The starting design is a 75-residue helical minibinder, and its target is a PucR C-terminal helix-turn-helix domain-containing protein from Peribacillus, possibly just one domain of it.

Target sequence: MAINYRAFSTSAFYEDLGIFRLIQLIQHDQGTAHFIEDYLSPLISYDKEYGTELLLTLAKYFELDRSKKLTAHKLHVVRQTLYHRLEKIKKILDFDFDMPENRLNVEIALKAYQLKQQVGVPAK

Starting binder sequence: MTFEEYLDEMSDEELERYFREVLGFIEFVEAVVLKKSKSMSPEERKEYLREFYEAKAEVLEAFGRVFERKAREAQ

Predicted structure:
Amino acid sequence: MAINYRAFSTSAFYEDLGIFRLIQLIQHDQGTAHFIEDYLSPLISYDKEYGTELLLTLAKYFELDRSKKLTAHKLHVVRQTLYHRLEKIKKILDFDFDMPENRLNVEIALKAYQLKQQVGVPAK
Amino acid sequence: MTFEEYLDEMSDEELERYFREVLGFIEFVEAVVLKKSKSMSPEERKEYLREFYEAKAEVLEAFGRVFERKAREAQ
Repeated sequence: MAINYRAFSTSAFYEDLGIFRLIQLIQHDQGTAHFIEDYLSPLISYDKEYGTELLLTLAKYFELDRSKKLTAHKLHVVRQTLYHRLEKIKKILDFDFDMPENRLNVEIALKAYQLKQQVGVPAK
Repeated sequence: MTFEEYLDEMSDEELERYFREVLGFIEFVEAVVLKKSKSMSPEERKEYLREFYEAKAEVLEAFGRVFERKAREAQ
């Protein structure tokens, strides 16, 4: 599965987050692969098997500063639908991505995935 | 939103937990950078390491400013 990074890359979410300079230094190395595998592979696999867009939902949620209102609006779903998707994501990942101690790992994994999709997809 | 603004929005407890995670991440990146640098030419290695230490300093300085500001406001 490939998220169309261009559709999400106009977001201000990752704009000027200082840790992303650090991610860029290791983006072409094995170092970022384990974050994607450890934190996102369950969602990637689920979306592929069931034809869902839970990874997209999570990415948009973080892009919009974890605002449920803005995320539901951007994804064109009612809030109840978004709530159910977020709860499903938490069950699949088996941790609460809203907790500060887990937030960084999700931010790193999402950014690493975005950067890998850019490298893995020809610029043309 | 700037990284410093992002940090400012956190409660003191959230900031402390987030900082600990960032320190662990910096340590991880440093290990990867040092390992990767061994395969570079001397000129490339020098620039690569400079970029890492500048980024590390930038992140840590942002935390320092936020911690110092919050400490002054608590007095």

The binder's second helix lays V22, F25, F28 and V29 across a hydrophobic surface that includes target I19, L22, I26, F35 and L104. Its third helix rests F52 on target L22 and L25, while E54 and E58 form salt bridges with target R21. On the first helix, Y6 hydrogen-bonds to target E107 and E9 lies near target D65.

All structures and outcomes here are computed rather than measured, and come from assessing the interface in predicted complexes. Each variant is built on the best design so far, called the baseline, and residues belong to the binder unless marked as the target's.

Is the E21K variant worth synthesizing if my goal is tighter binding?

No, it is predicted to bind worse. E21, on the second helix, lies against target E101 and L104. Lysine might seem a natural partner for that glutamate, but the variant cannot be placed reliably on the target, so there are no new contacts to explain the result.

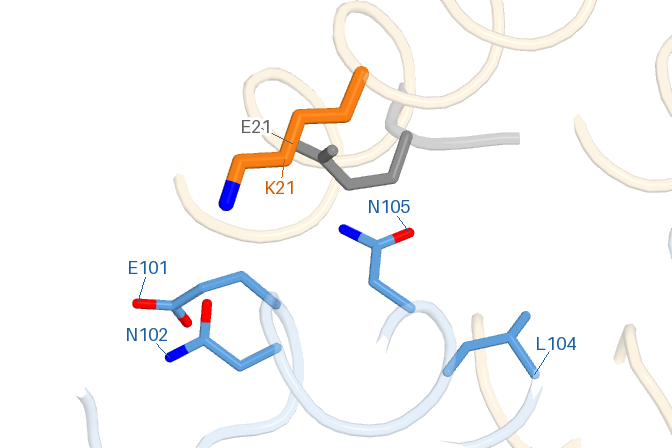
E21K is shown with target E101, N102, L104 and N105, with the old side chain in gray, the new one in orange and the target's residues in blue. These views use one predicted model apiece and draw its polar contacts as dashes; a bond that most other predictions lack is treated as absent in the text.

Where does the E9R variant land relative to the baseline?

Far above it in predicted binding. E9 holds a negative charge close to target D65, whereas arginine rests against that aspartate and forms a salt bridge. Turning repulsion into attraction probably drives the gain. Y6 also settles against target E107, and M10 and Y18 against target R103. E9R is carried forward in the new baseline.

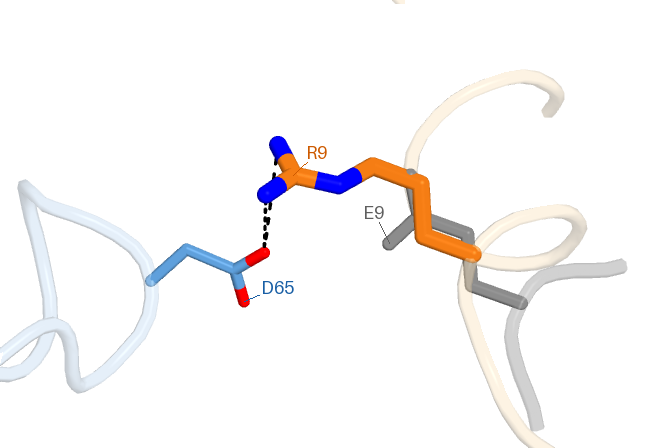
E9R is shown beside target D65.

Is F3H+R17T+Y18W an upgrade over the baseline for binding?

No, it is a predicted downgrade. H3 touches only target D16, where phenylalanine covered target Y14, G18 and I19. T17 adds contact with target E101, but W18, lacking tyrosine's hydroxyl, loses the hydrogen bond to target E107. Either loss could matter, though the three mutations cannot be judged separately.

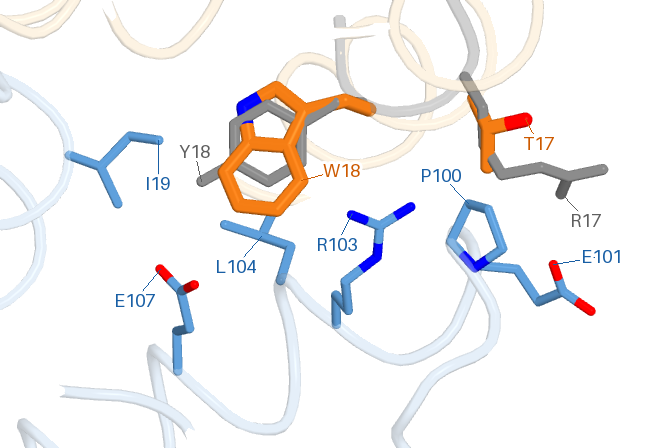
Y18W and R17T are shown with target I19, P100, E101, R103, L104 and E107.

True or false: compared with the baseline, M10K+F28Y+A55L changes binding very little?

False; modelled binding deteriorates. In the loop after the first helix, K10 gives up methionine's packing against target R103, and Y6 loses its hydrogen bond to that arginine. Y28 gains a hydrogen bond to the backbone of target G31, while L55 keeps alanine's partners. The loosening around the loop is a plausible cause, but is not isolated here.

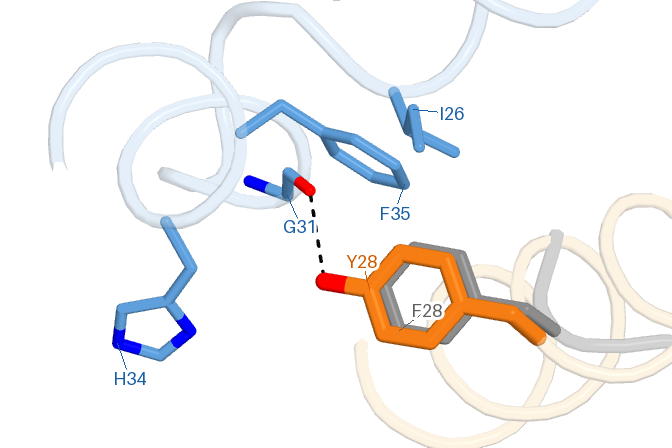
F28Y is shown among target I26, G31, H34 and F35.

With R9 now in place, does the binder attach better after E21K?

No, it is again predicted to attach less well. Position 21 trades contact with target L104 for contact with target E101, without forming a salt bridge. M10 and Y18 both come away from target R103, suggesting that in this setting lysine unsettles the neighboring packing.

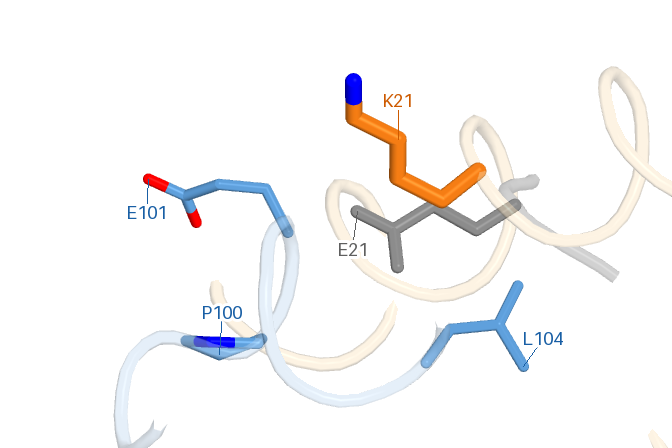
E21K is shown near target P100, E101 and L104.

Does the E21D+V32E+E51V variant retain less affinity than the baseline?

Yes, its predicted affinity is far lower. D21 still meets target L104 and V51 gains packing against target L25, but E32 only grazes target I26, on which valine rested. Placing a carboxylate beside that hydrophobic side chain may be costly, although the other mutations could share the blame.

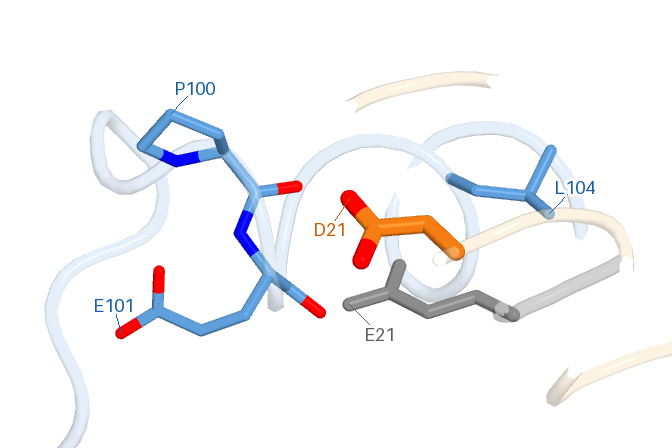
E21D is shown with target P100, E101 and L104.

Would K36L be worth making in pursuit of tighter binding?

No, it is expected to bind much worse. K36, late in the second helix, lies against target D29, while leucine makes only glancing contact with target D29 and L25. A positive side chain probably suits this acidic spot better, and a new salt bridge from K35 to target D29 does not make up the difference.

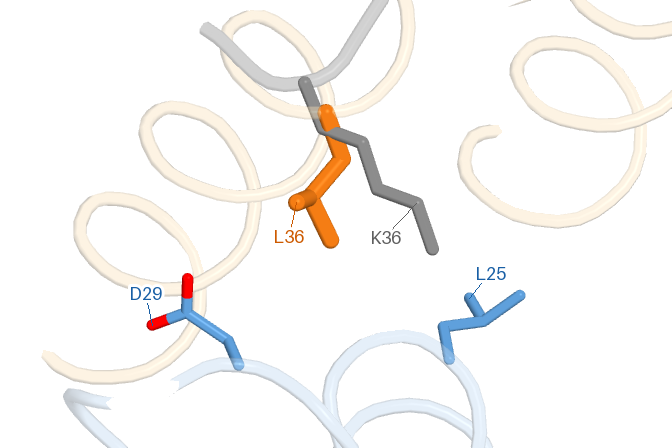
K36L is shown beside target L25 and D29.

Where does E51K stand against the baseline?

On par in predicted binding. Glutamate and lysine alike merely brush target R21 and L25 from the third helix, which probably explains why reversing the charge matters so little. The mutation is not kept.

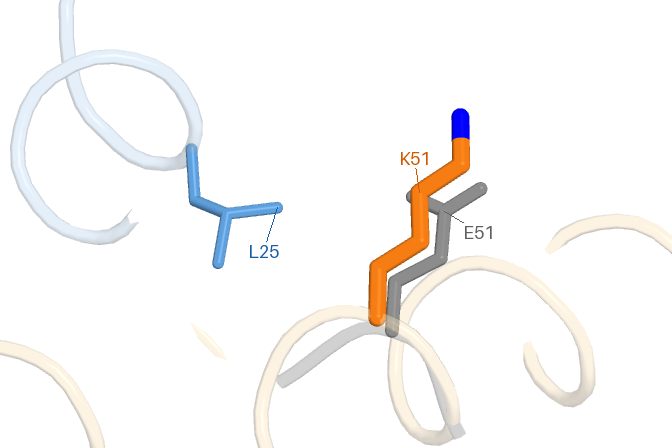
E51K is shown near target L25.

Does F3P+Y6R+A55I count as an upgrade?

No, it is modelled as a downgrade. Y6 packs against target F13 and Y14 and hydrogen-bonds to target R103 and E107. Arginine exchanges all this for a salt bridge to target D65, while R9 loses its own, so the two arginines may be competing. P3 shifts to target E15, D16 and L17, and I55 adds target G18 and L25, leaving no single mutation clearly responsible.

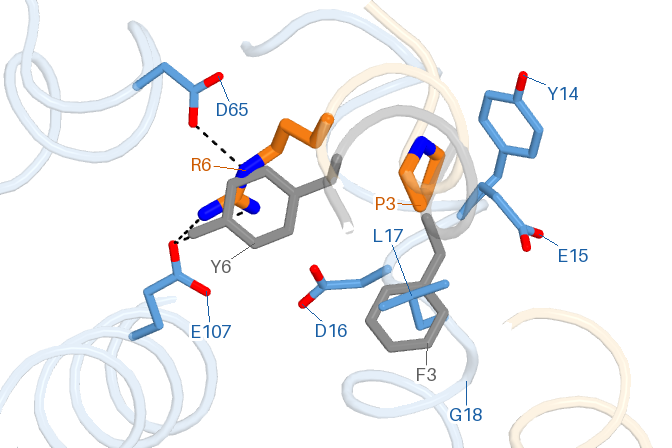
Y6R and F3P are shown with target Y14, E15, D16, L17, G18, D65 and E107.

True or false: M10V makes little difference to binding?

False; predicted binding deteriorates sharply. Methionine reaches from the loop to target R103, whereas the shorter, branched valine finds no lasting partner. Y6 also loses its hydrogen bond and packing with target E107, and F3 leaves target I19. Methionine thus seems to help seat the first helix as well as making its own contact.

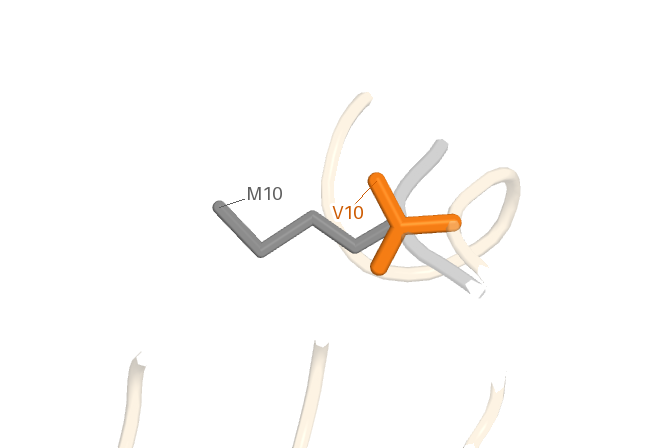
M10V is shown with the old binder laid onto the new pose, and no target residue is close enough to be drawn.

Could you say whether the binder attaches better after F52E?

It is predicted to attach far less well. F52 covers target L22 and L25, and glutamate keeps only the latter contact. The likely penalty comes from removing an aromatic ring and pressing a charge against leucines. New salt bridges from E14 to target R103 and from R17 to target E101 do not compensate.

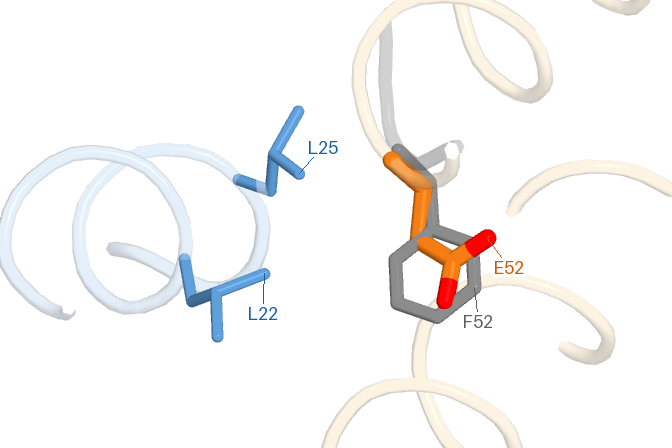
F52E is shown against target L22 and L25.

Does the R17I+E21K+F28Y variant retain less affinity than the baseline?

No, it is predicted to hold more. I17 packs against target P100 and E101, where arginine met only the proline. K21 touches both target E101 and L104, and Y28 keeps the ring's contacts while hydrogen-bonding to the backbone of target G31. Elsewhere, E14 gains a salt bridge to target R66 and M1 a backbone hydrogen bond to target E15.

E21K fares worse alone and F28Y appears in an earlier losing variant, so the gain may come from R17I or from the combination. All three mutations join E9R in the new baseline.

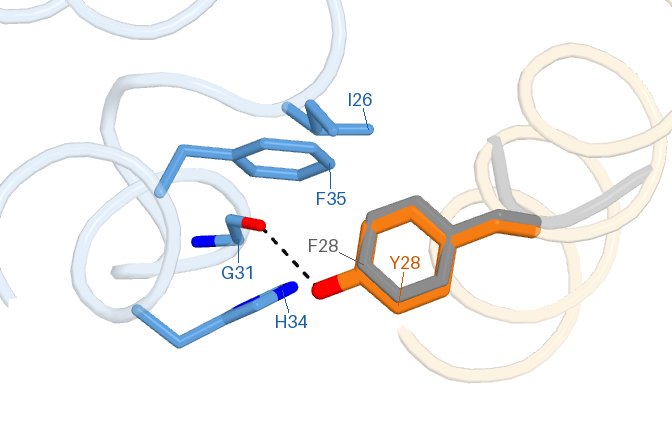
F28Y is shown with target I26, G31, H34 and F35.

If I want tighter binding, is Y18V worth synthesizing?

No, its computed binding is far worse. From the second helix, Y18 spans target R103, L104 and E107 and hydrogen-bonds to the last of these. Valine scarcely reaches target P100 and L104, and F3 loses packing against target Y14 and G18. This site appears to need both the ring's reach and its polar tip.

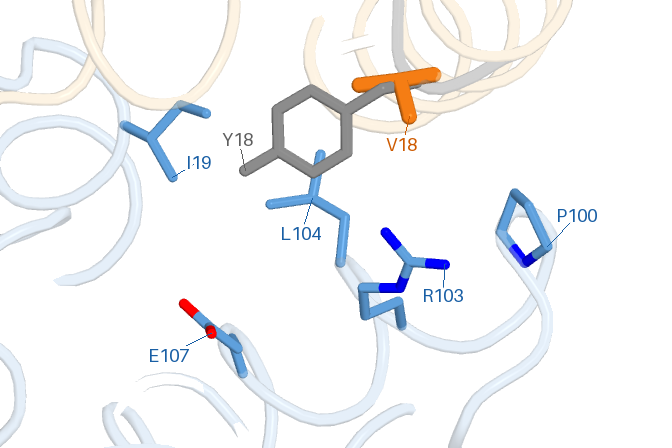
Y18V is shown among target I19, P100, R103, L104 and E107.

Where does A55Y fall relative to the baseline?

Below it in predicted binding. Tyrosine keeps alanine's contacts with target R21 and L22 and adds target L25, but E14 loses its salt bridge to target R103 and M1 a hydrogen bond to target E15. Extra bulk on the third helix may shift the binder enough to weaken distant contacts.

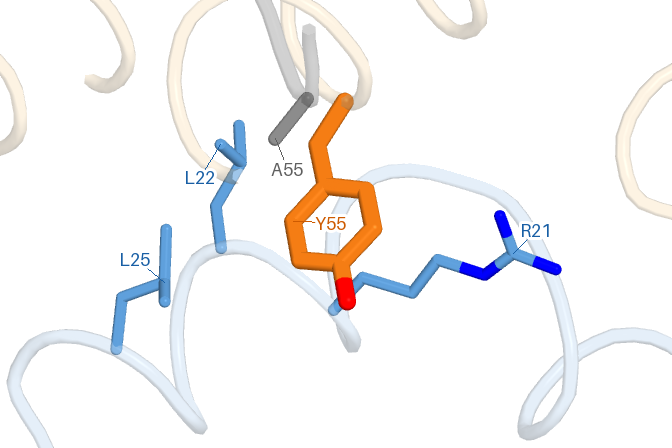
A55Y is shown beside target R21, L22 and L25.

Is M10Y+E14Y+K21R an upgrade for binding?

No, the prediction is a downgrade. Y10 gains a hydrogen bond to target R103, and R21 one to the backbone of target E101. However, Y14 on the binder's second helix has no charge, and the salt bridges to target R66 and R103 disappear. That loss may outweigh the new bonds, though it is not tested alone.

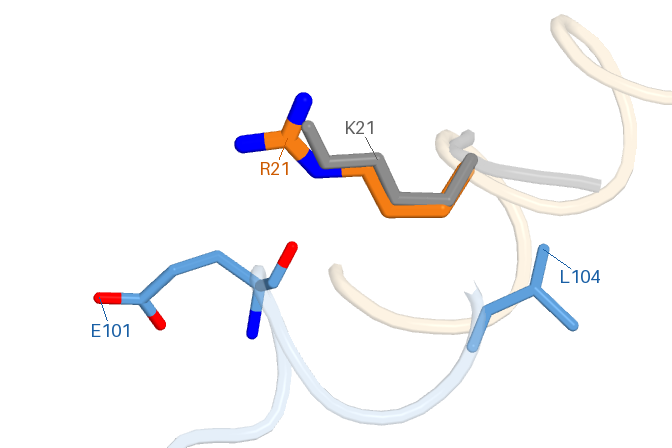
K21R is shown with target E101 and L104.

True or false: M1K+Y28F+V32F leaves binding much as it is in the baseline?

True, as modelled. K1 loses methionine's backbone hydrogen bonding with target E15, and F28 loses the hydrogen bond to target G31. F32 keeps valine's contact with target I26 and extends to target D29 and G31. The gains and losses may cancel, or each may be small, and the baseline stays unchanged.

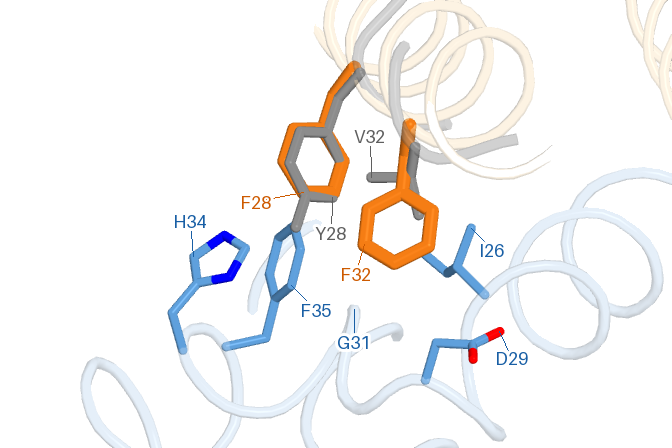
Y28F and V32F are shown with target I26, D29, G31, H34 and F35.

After I17F+F25G+E58R, does the binder attach better than before?

No, it is expected to attach far less well. No reliable bound arrangement emerges, so only the old contacts offer clues. F25 nestles among target I19, L22, I23, F35 and I108, and glycine would leave that space empty and could weaken the helix. E58R turns a salt-bridge partner of target R21 into a like charge, while I17F enlarges the side chain at target P100 and E101. Their separate effects are unknown.

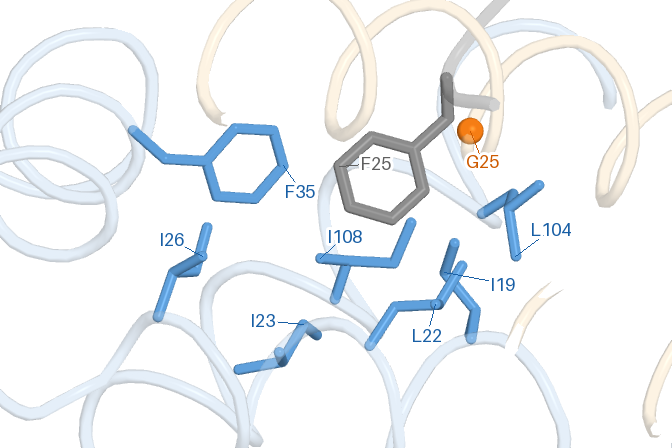
F25G is shown among target I19, L22, I23, I26, F35, L104 and I108.

Which design comes out best overall?

The one carrying E9R+R17I+E21K+F28Y, which has a confidently modelled interface and is predicted to bind far better than the starting design.

Final binder sequence: MTFEEYLDRMSDEELEIYFRKVLGFIEYVEAVVLKKSKSMSPEERKEYLREFYEAKAEVLEAFGRVFERKAREAQ

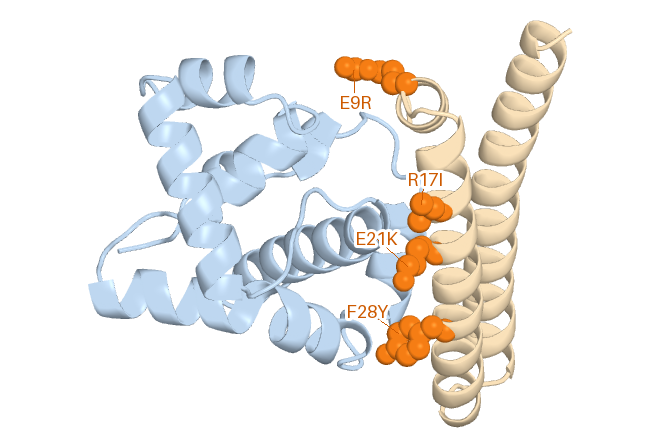
The whole final complex is shown with the target in pale blue, the binder in pale orange and the side chains that differ from the start as orange spheres.

What does this target want from a binder?

The predictions favor a hydrophobic center, with F25, an aromatic ring at position 28, a nonpolar residue at 32 and F52 covering the surface around target L22, L25, I26 and F35. Beside it, they favor Y6 and Y18 hydrogen-bonding to target E107, and a long, flexible M10 reaching target R103. Single mutations support M10, Y18 and F52 most directly.

Around the edge, they favor complementary charges: most clearly R9 at target D65 and K36 at target D29, and less certainly E14 at target R66 and R103 and E58 at target R21. I17, K21 and Y28 are supported only as a set.

They disfavor an acid facing target D65, a charge against the hydrophobic center, a short side chain such as valine at position 10 or 18, and bulk at position 55, where alanine is predicted to serve better than a tyrosine that touches more of the target.